The target is a Bet v I/Major latex protein domain-containing protein from Mesangiospermae.

Target sequence: MSAPVTFTEEFSSSVPAPRLFKALIIDGDNLMPKIMPQAIKSVELIHGDGGPGSIKQMNFADGSPLKFVKHRIDALDKEKMTYSYSMVEGGELGNKIESISYEIKMEATPDGGCKGANVSKYLPKPGIVINEEEIKAGKEKATAVFKAVEAYLLANPETYA

Starting minibinder: MSFFEFYITDEVILKILDYYFEEAKEKKSEAAFVIFRAVAEARADGLEKKGGDKDELLRSVFQ

Modelled complex:
């Protein structure tokens, strides 16, 4: 019998929370291929209008070990700065993982920056034990992606202001 | 859409570093250099946590 495994990744930045939310969540489909074309080739809306129920396909750059992932948008609240989505095809899904869901929340800090958390839940298929160390290692490499976006915003102060 | 959706390998990180290093050098772009440095430092910090040789990585990146 399998139970979900939950990971929480906390983050902070001197970039104001509304600005980070606009860059990463609202316009992330355009921003990510622009600043990281070596990782993300494109993001396409393949079903829906971009709101809850929509499906997006992220295509990874040539030579990547994975070709694509499809995400369903589950919720988006611009005022609360919360966003949730689920992996529905490709990516890490396969013989071992039944489902993966993600929740992101950002909050303004008193000093004018941002703090937030990304919560992910992995449901293994029956009889499967998830390699948590492997997942944590991948999340550590993702810090580089976050730092690239942060640096881009700081270097381009008018963008998403 | 996910800013923590992570299928980033070491090879991809090196390609990102090469891209921004060349951008900073060839176009004398301060913005590209800042991005390059942020990515390099984040990766070096990750190697330190796993017992990797941070000094060797930084030397190879800044050669």
């Amino acid at each position: 019998m399998s139970a979900p495994v939950t990971f929480t990744e906390e983050f902070s930045s001197s970039v104001p929370a509304p600005r980070l939310f606009k860059a990463l969540i609202i316009d992330g489909d355009n921003l990510m291929p622009k600043i990281m074309p070596q990782a993300i080739k494109s993001v396409e809306l393949i079903h829906g209008d971009g709101g809850p129920g929509s499906i997006k396909q992220m295509n990874f750059a040539d030579g990547s070990p994975l070709k694509f992932v499809k995400h369903r948008i589950d919720a988006l609240d611009k005022e609360k700065m919360t966003y949730s989505y689920s992996m529905v095809e490709g990516g890490e899904l396969g013989n071992k993982i039944e489902s993966i869901s993600y929740e992101i929340k950002m909050e303004a800090t008193p000093d004018g920056g941002c703090k937030g958390a990304n919560v992910s839940k992995y449901l293994p298929k029956p009889g499967i034990v998830i390699n948590e160390e492997e997942i944590k290692a991948g999340k550590e490499k993702a810090t580089a992606v976050f730092k690239a976006v942060e640096a881009y915003l700081l270097a381009n102060p008018e963008t998403y202001a | 859409m996910s800013f923590f959706e992570f299928y980033i390998t070491d090879e991809v990180i090196l390609k990102i570093l090469d891209y921004y290093f060349e951008e900073a050098k060839e176009k004398k772009s301060e913005a590209a250099f800042v991005i390059f440095r942020a990515v390099a430092e984040a990766r070096a910090d990750g190697l330190e946590k796993k017992g990797g040789d941070k000094d060797e990585l930084l030397r190879s990146v800044f050669q």

All structures and outcomes here are computed predictions, untested by experiment.

## Round 1: D10E and Y20T

Binder D10 forms a salt bridge with target K141, and binder Y20 hydrogen-bonds to the backbone of target I35. Would the D10E, Y20T variant outcompete the starting design?

No, plausibly it would lose. It cannot be placed reliably on the target. Threonine may be too short to keep tyrosine's hydrogen bond, but either mutation could be responsible.

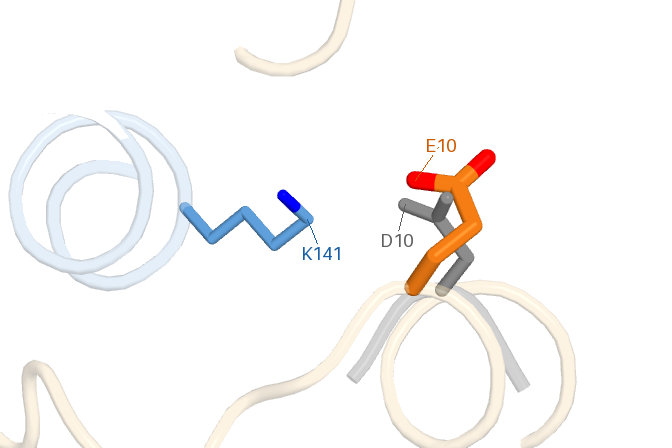
D10E beside target K141, with the old side chain gray, the new one orange and the target blue. In every panel, a dashed line is a polar contact in that particular model; the description keeps to bonds found in a majority of the models.

## Round 2: F3M and F4Y

In the binder's N-terminal loop, neither F3 nor F4 holds a steady contact. Would F3M and F4Y help or hurt?

Help, greatly, in the prediction, and both are kept. M3 packs against target M58, H71, Y85 and Y102, and Y4 against target I40, M58 and V145. Flexible methionine may fit where a rigid ring cannot, though the credit belongs to the pair.

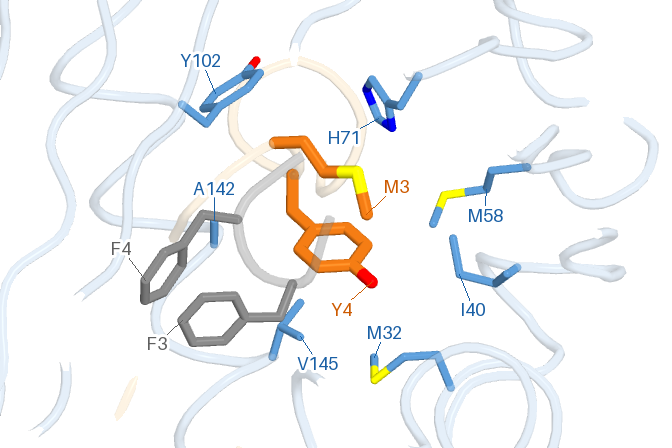
F3M and F4Y among target I40, M58, H71 and Y102, with the old binder laid onto the new pose.

## Round 3: I16N and K49H

I16, in the binder's first helix, rests on target M36 and Q38; K49, in its second, grazes target E140. Is the binder worse after I16N and K49H?

Yes, it is predicted to bind far worse. N16 keeps both neighbors and hydrogen-bonds to Q38's backbone, while H49 has no lasting contact. The new bond probably fails to repay placing a polar amide against methionine.

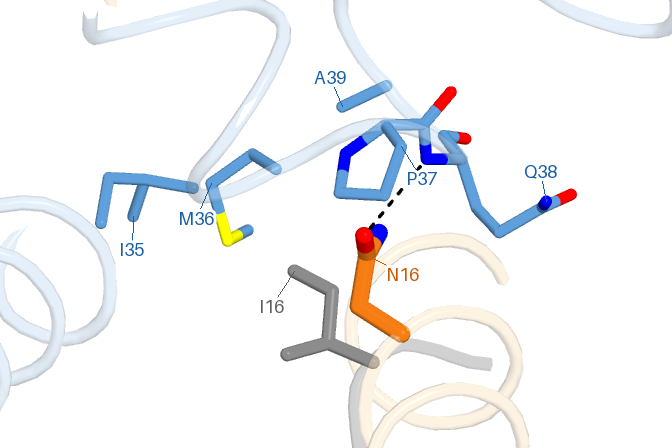
I16N near target M36 and Q38.

## Round 4: I16L and Y19R

Binder Y19, like I16, leans on target Q38. Suppose I16L and Y19R were introduced. What would happen to binding?

It would be expected to weaken. R19 touches target P37 and Q38 and hydrogen-bonds to the backbone of target K34, but L16 loses Q38, and binder V12 loses target A39. Isoleucine's particular shape may matter as well as its hydrophobicity.

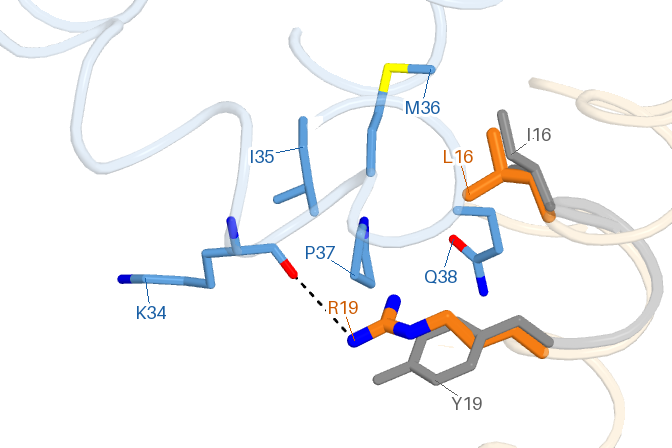
I16L and Y19R along target K34 to Q38.

## Round 5: S2Q and E5I

Binder S2 only brushes the target, whereas E5 hydrogen-bonds to target Y102 and Y122 and forms a salt bridge with K139. Would the S2Q, E5I variant outcompete the running best?

No, it is predicted to lose badly. The pose shifts, with Q2 against target Y102 and N118, and I5 against target A142 and V145. Isoleucine cannot reproduce glutamate's polar bonds, which is the likely cost.

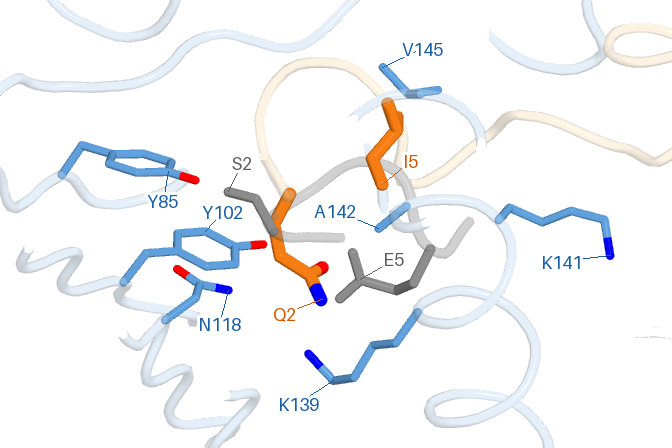
S2Q and E5I near target Y102, N118 and K139, with the old binder laid onto the new pose.

## Round 6: V12I and I13L

On the binder's first helix, V12 touches target A39, and I13 touches target K141 and A144. Would V12I and I13L help or hurt?

Help, as modelled, and both carry forward. I12 adds target S64, while L13 keeps only K141. Isoleucine's extra carbon may fill a gap. Binder D10 loses its salt bridge, so that bond seems dispensable.

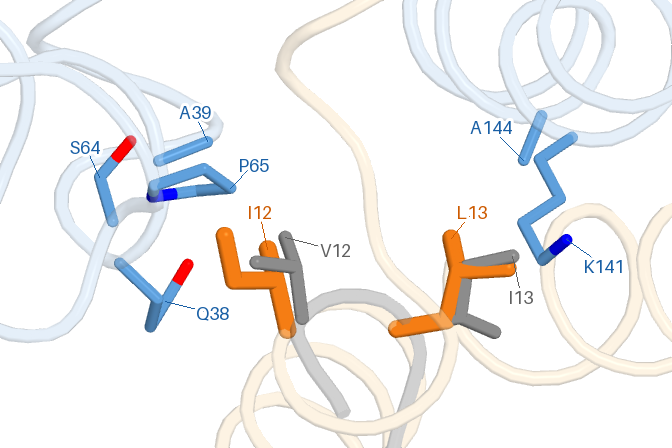
V12I and I13L near target A39, S64 and K141.

## Round 7: Y4E and I8L

In the binder's loop, Y4 lies against target I40, M58 and V145, and I8 against target K141 and V145. Is the binder worse after Y4E and I8L?

Yes, far worse by prediction, with no dependable pose. Burying a charge among hydrophobic side chains is the likelier problem, though I8L may contribute.

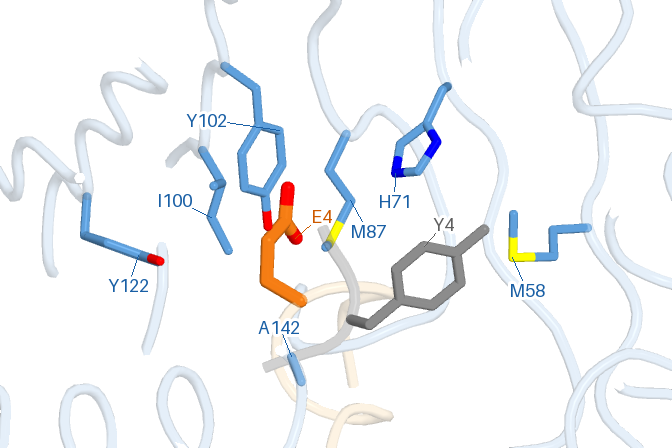
Y4E near target M58, H71 and Y102, with the variant laid onto the earlier pose.

## Round 8: I8E and Y19N

Binder I8 still sits against target K141 and V145, and Y19 against target Q38. Suppose we introduce I8E and Y19N. What happens?

Predicted binding weakens sharply, and the placement becomes uncertain. Glutamate might pair with lysine, but probably suits the valine poorly, and asparagine offers less packing surface than tyrosine.

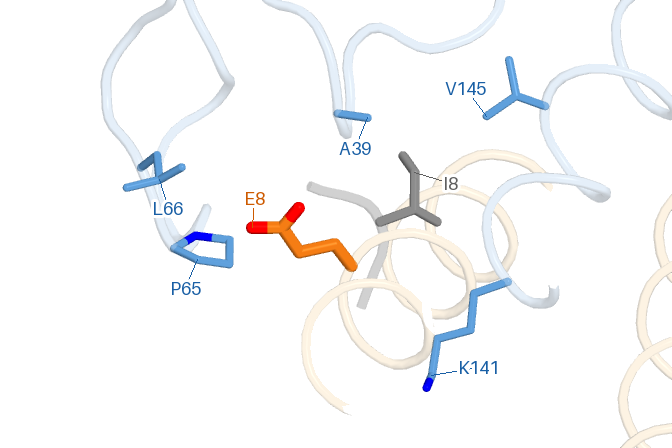
I8E near target K141 and V145, with the variant laid onto the earlier pose.

## Round 9: E5D and K15L

Binder E5 bonds to target Y102, Y122 and K139, and binder K15 touches target Q38. Would the E5D, K15L variant outcompete the running best?

No, it is expected to lose heavily. L15 keeps Q38. D5 keeps the salt bridge but loses the tyrosine hydrogen bonds and sits near the target's negative E92. Position 5 apparently needs reach as well as charge.

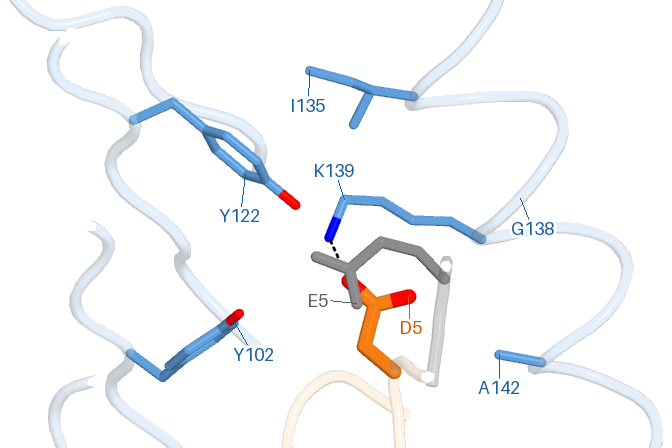
E5D among target Y102, Y122 and K139.

## Round 10: L13F and A38S

Binder L13 meets target K141, and A38, on the binder's second helix, meets target K147. Would L13F and A38S help or hurt?

Hurt, severely, in the prediction. No trustworthy pose emerges to show why; the ring may crowd the interface, or serine may suit lysine's hydrocarbon stem poorly.

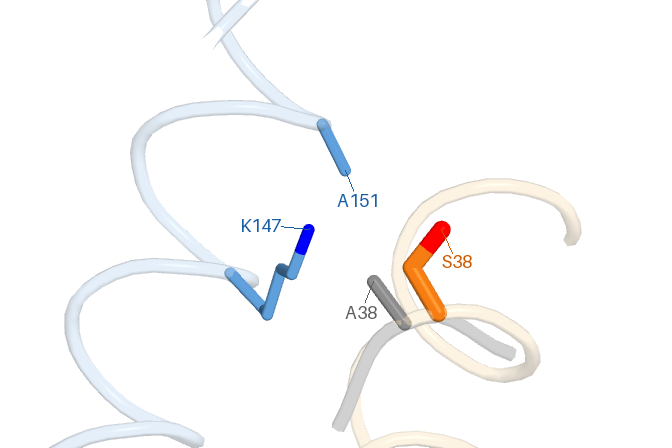
A38S beside target K147 and A151.

## Round 11: A31E and V34A

On the binder's second helix, A31 scarcely reaches target A155, and V34 contacts target A151. Is the binder worse after A31E and V34A?

No, it is predicted to bind better, and both mutations stay. E31 packs against target Y152 and A155 and hydrogen-bonds to N156. That longer reach probably outweighs A34's fainter contact with A151.

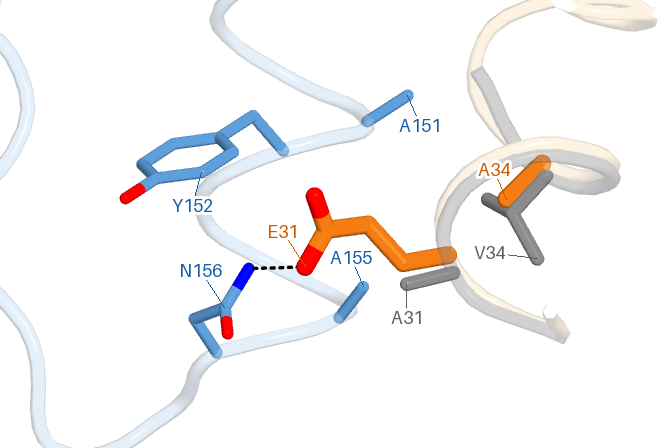
A31E and V34A near target A151, Y152, A155 and N156.

## Round 12: Y7V, E23L and G52F

Binder Y7 lies on target F60 and L66, while binder E23 and G52 have no steady partners. Suppose Y7V, E23L and G52F were introduced. What would binding do?

It would be expected to improve, and this becomes the running best. V7 keeps F60; L23 and F52 remain unengaged. Binder M3 gains target V69 and M87, and the backbone of binder S2 hydrogen-bonds to target Y85. A smaller residue 7 may let the loop settle, though its effect is not isolated.

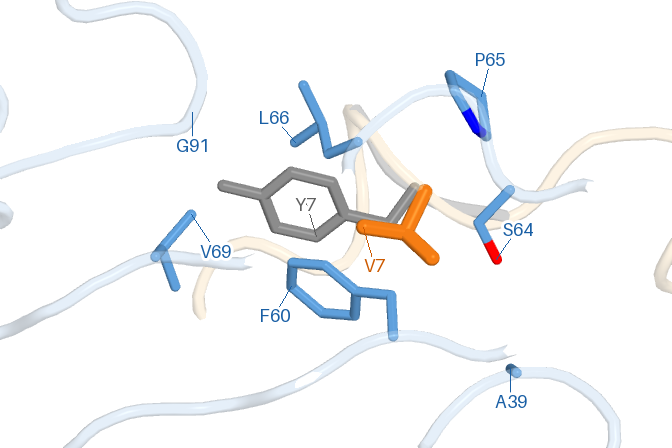
Y7V beside target F60 and L66.

## Round 13: L13W and V39W

Binder L13 touches target K141, and binder V39 touches target A148. Would the L13W, V39W variant outcompete the running best?

No, it is predicted to fall far behind. W13 adds target A144, and W39 adds target M36, A144 and V145, yet binder S2 loses its hydrogen bonds to target Y85. Bulk on the helices may unseat the loop.

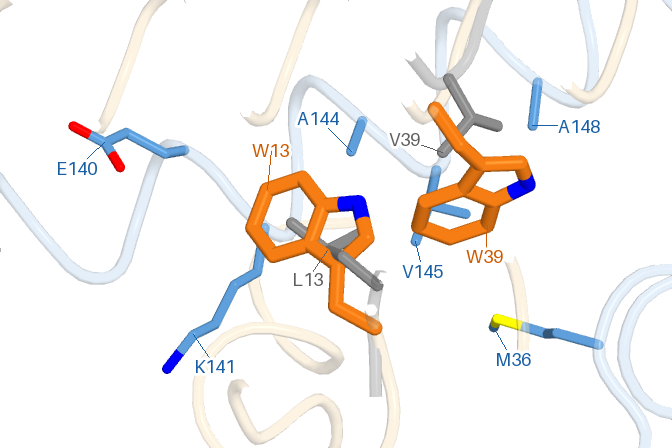
L13W and V39W near target M36, K141, A144 and A148.

## Round 14: M1Y and A42W

Binder M1 nestles against target F11, N118 and F146, and binder A42 against target A144 and K147. Would M1Y and A42W help or hurt?

Hurt, by a wide computed margin. Both rings keep the old partners and touch more of the target's helix, including T143, but binder S2 again loses its bonds to target Y85. Extra contact seems to come at the expense of fit.

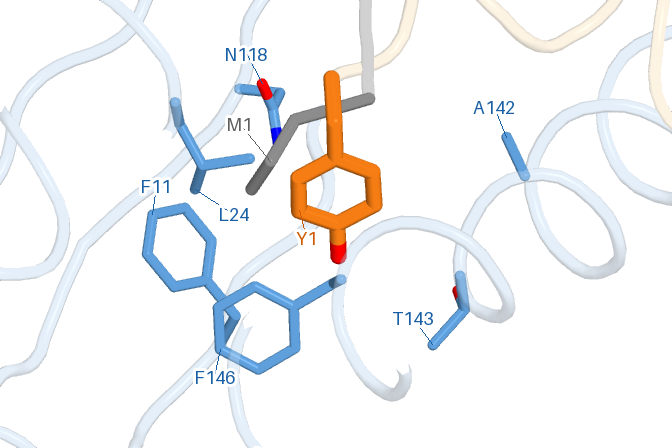
M1Y among target F11, N118 and F146.

## Round 15: F33L and S60E

F33 and S60, on the binder's second and third helices, make no sustained target contact. Is the binder worse after F33L and S60E?

No, predicted binding is about the same, probably because neither replacement engages the target either. The running best is unchanged.

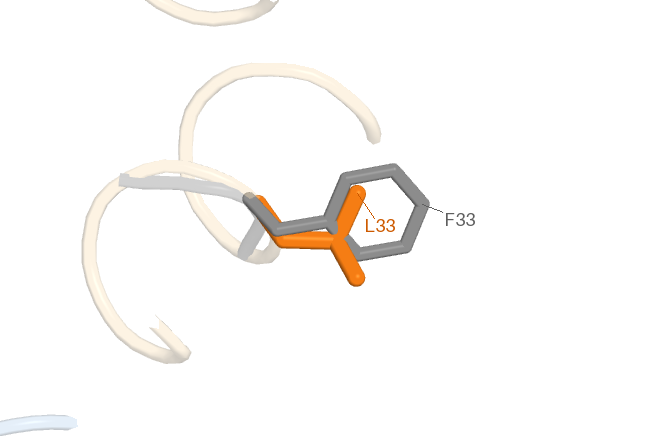
F33L, with no target residue close enough to draw.

## Round 16: D10L and I12T

Binder D10 now only skims target K141, while I12 packs against target A39 and S64. Suppose we introduce D10L and I12T. What happens?

Modelled binding weakens greatly. L10 remains marginal, T12 loses S64, and binder S2 loses its bonds to target Y85. A smaller, polar residue 12 may undo the packing gained in round 6.

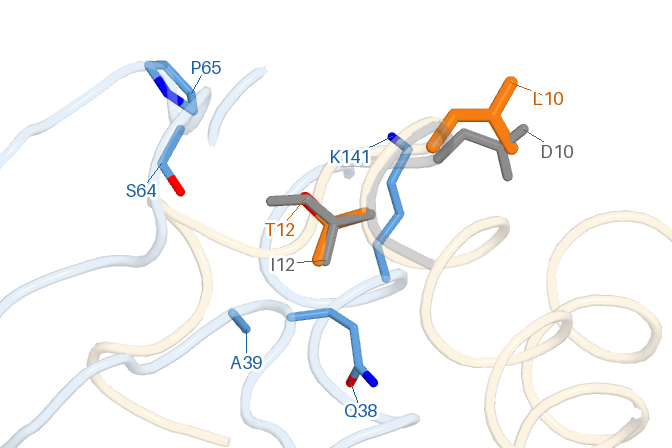
D10L and I12T near target A39, S64 and K141.

## The final design

The best design comes from round 12 and is predicted to bind far better than the start. It carries F3M, F4Y, Y7V, V12I, I13L, E23L, A31E, V34A and G52F.

Final sequence: MSMYEFVITDEILLKILDYYFELAKEKKSEEAFAIFRAVAEARADGLEKKGFDKDELLRSVFQ

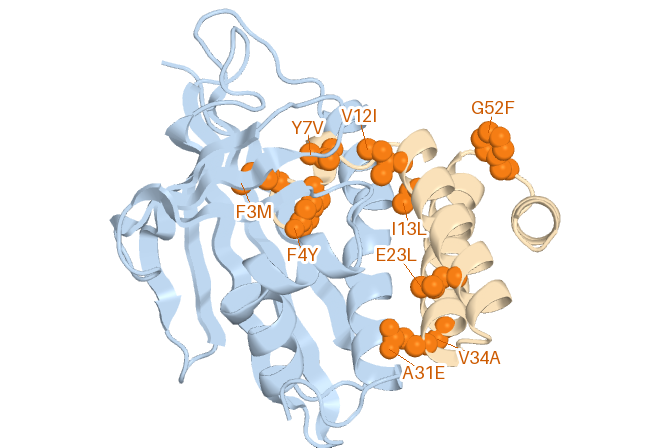
The final complex, with the target pale blue, the binder pale orange and mutated side chains as orange spheres.

So what does this target want? The predictions favor an N-terminal binder loop fitted against the target's strands: flexible methionines at 1 and 3, serine at 2 bonding to target Y85, tyrosine at 4 and compact hydrophobic residues at 7 and 8. Position 5 favors glutamate, long enough to reach target Y102, Y122 and K139.

On the binder's helices, they favor isoleucine at 12 and 16, leucine at 13, tyrosine at 19 and 20, glutamate at 31 reaching target N156, and small nonpolar residues at 38, 39 and 42 facing the target's alanine-rich helix.

Because the mutations come in groups, each preference is an inference. Still, the predictions argue against charges at binder positions 4 and 8, polar residues at 12 and 16, a shorter or nonpolar residue at 5, and large rings at 1, 13, 39 and 42, even where they add contacts.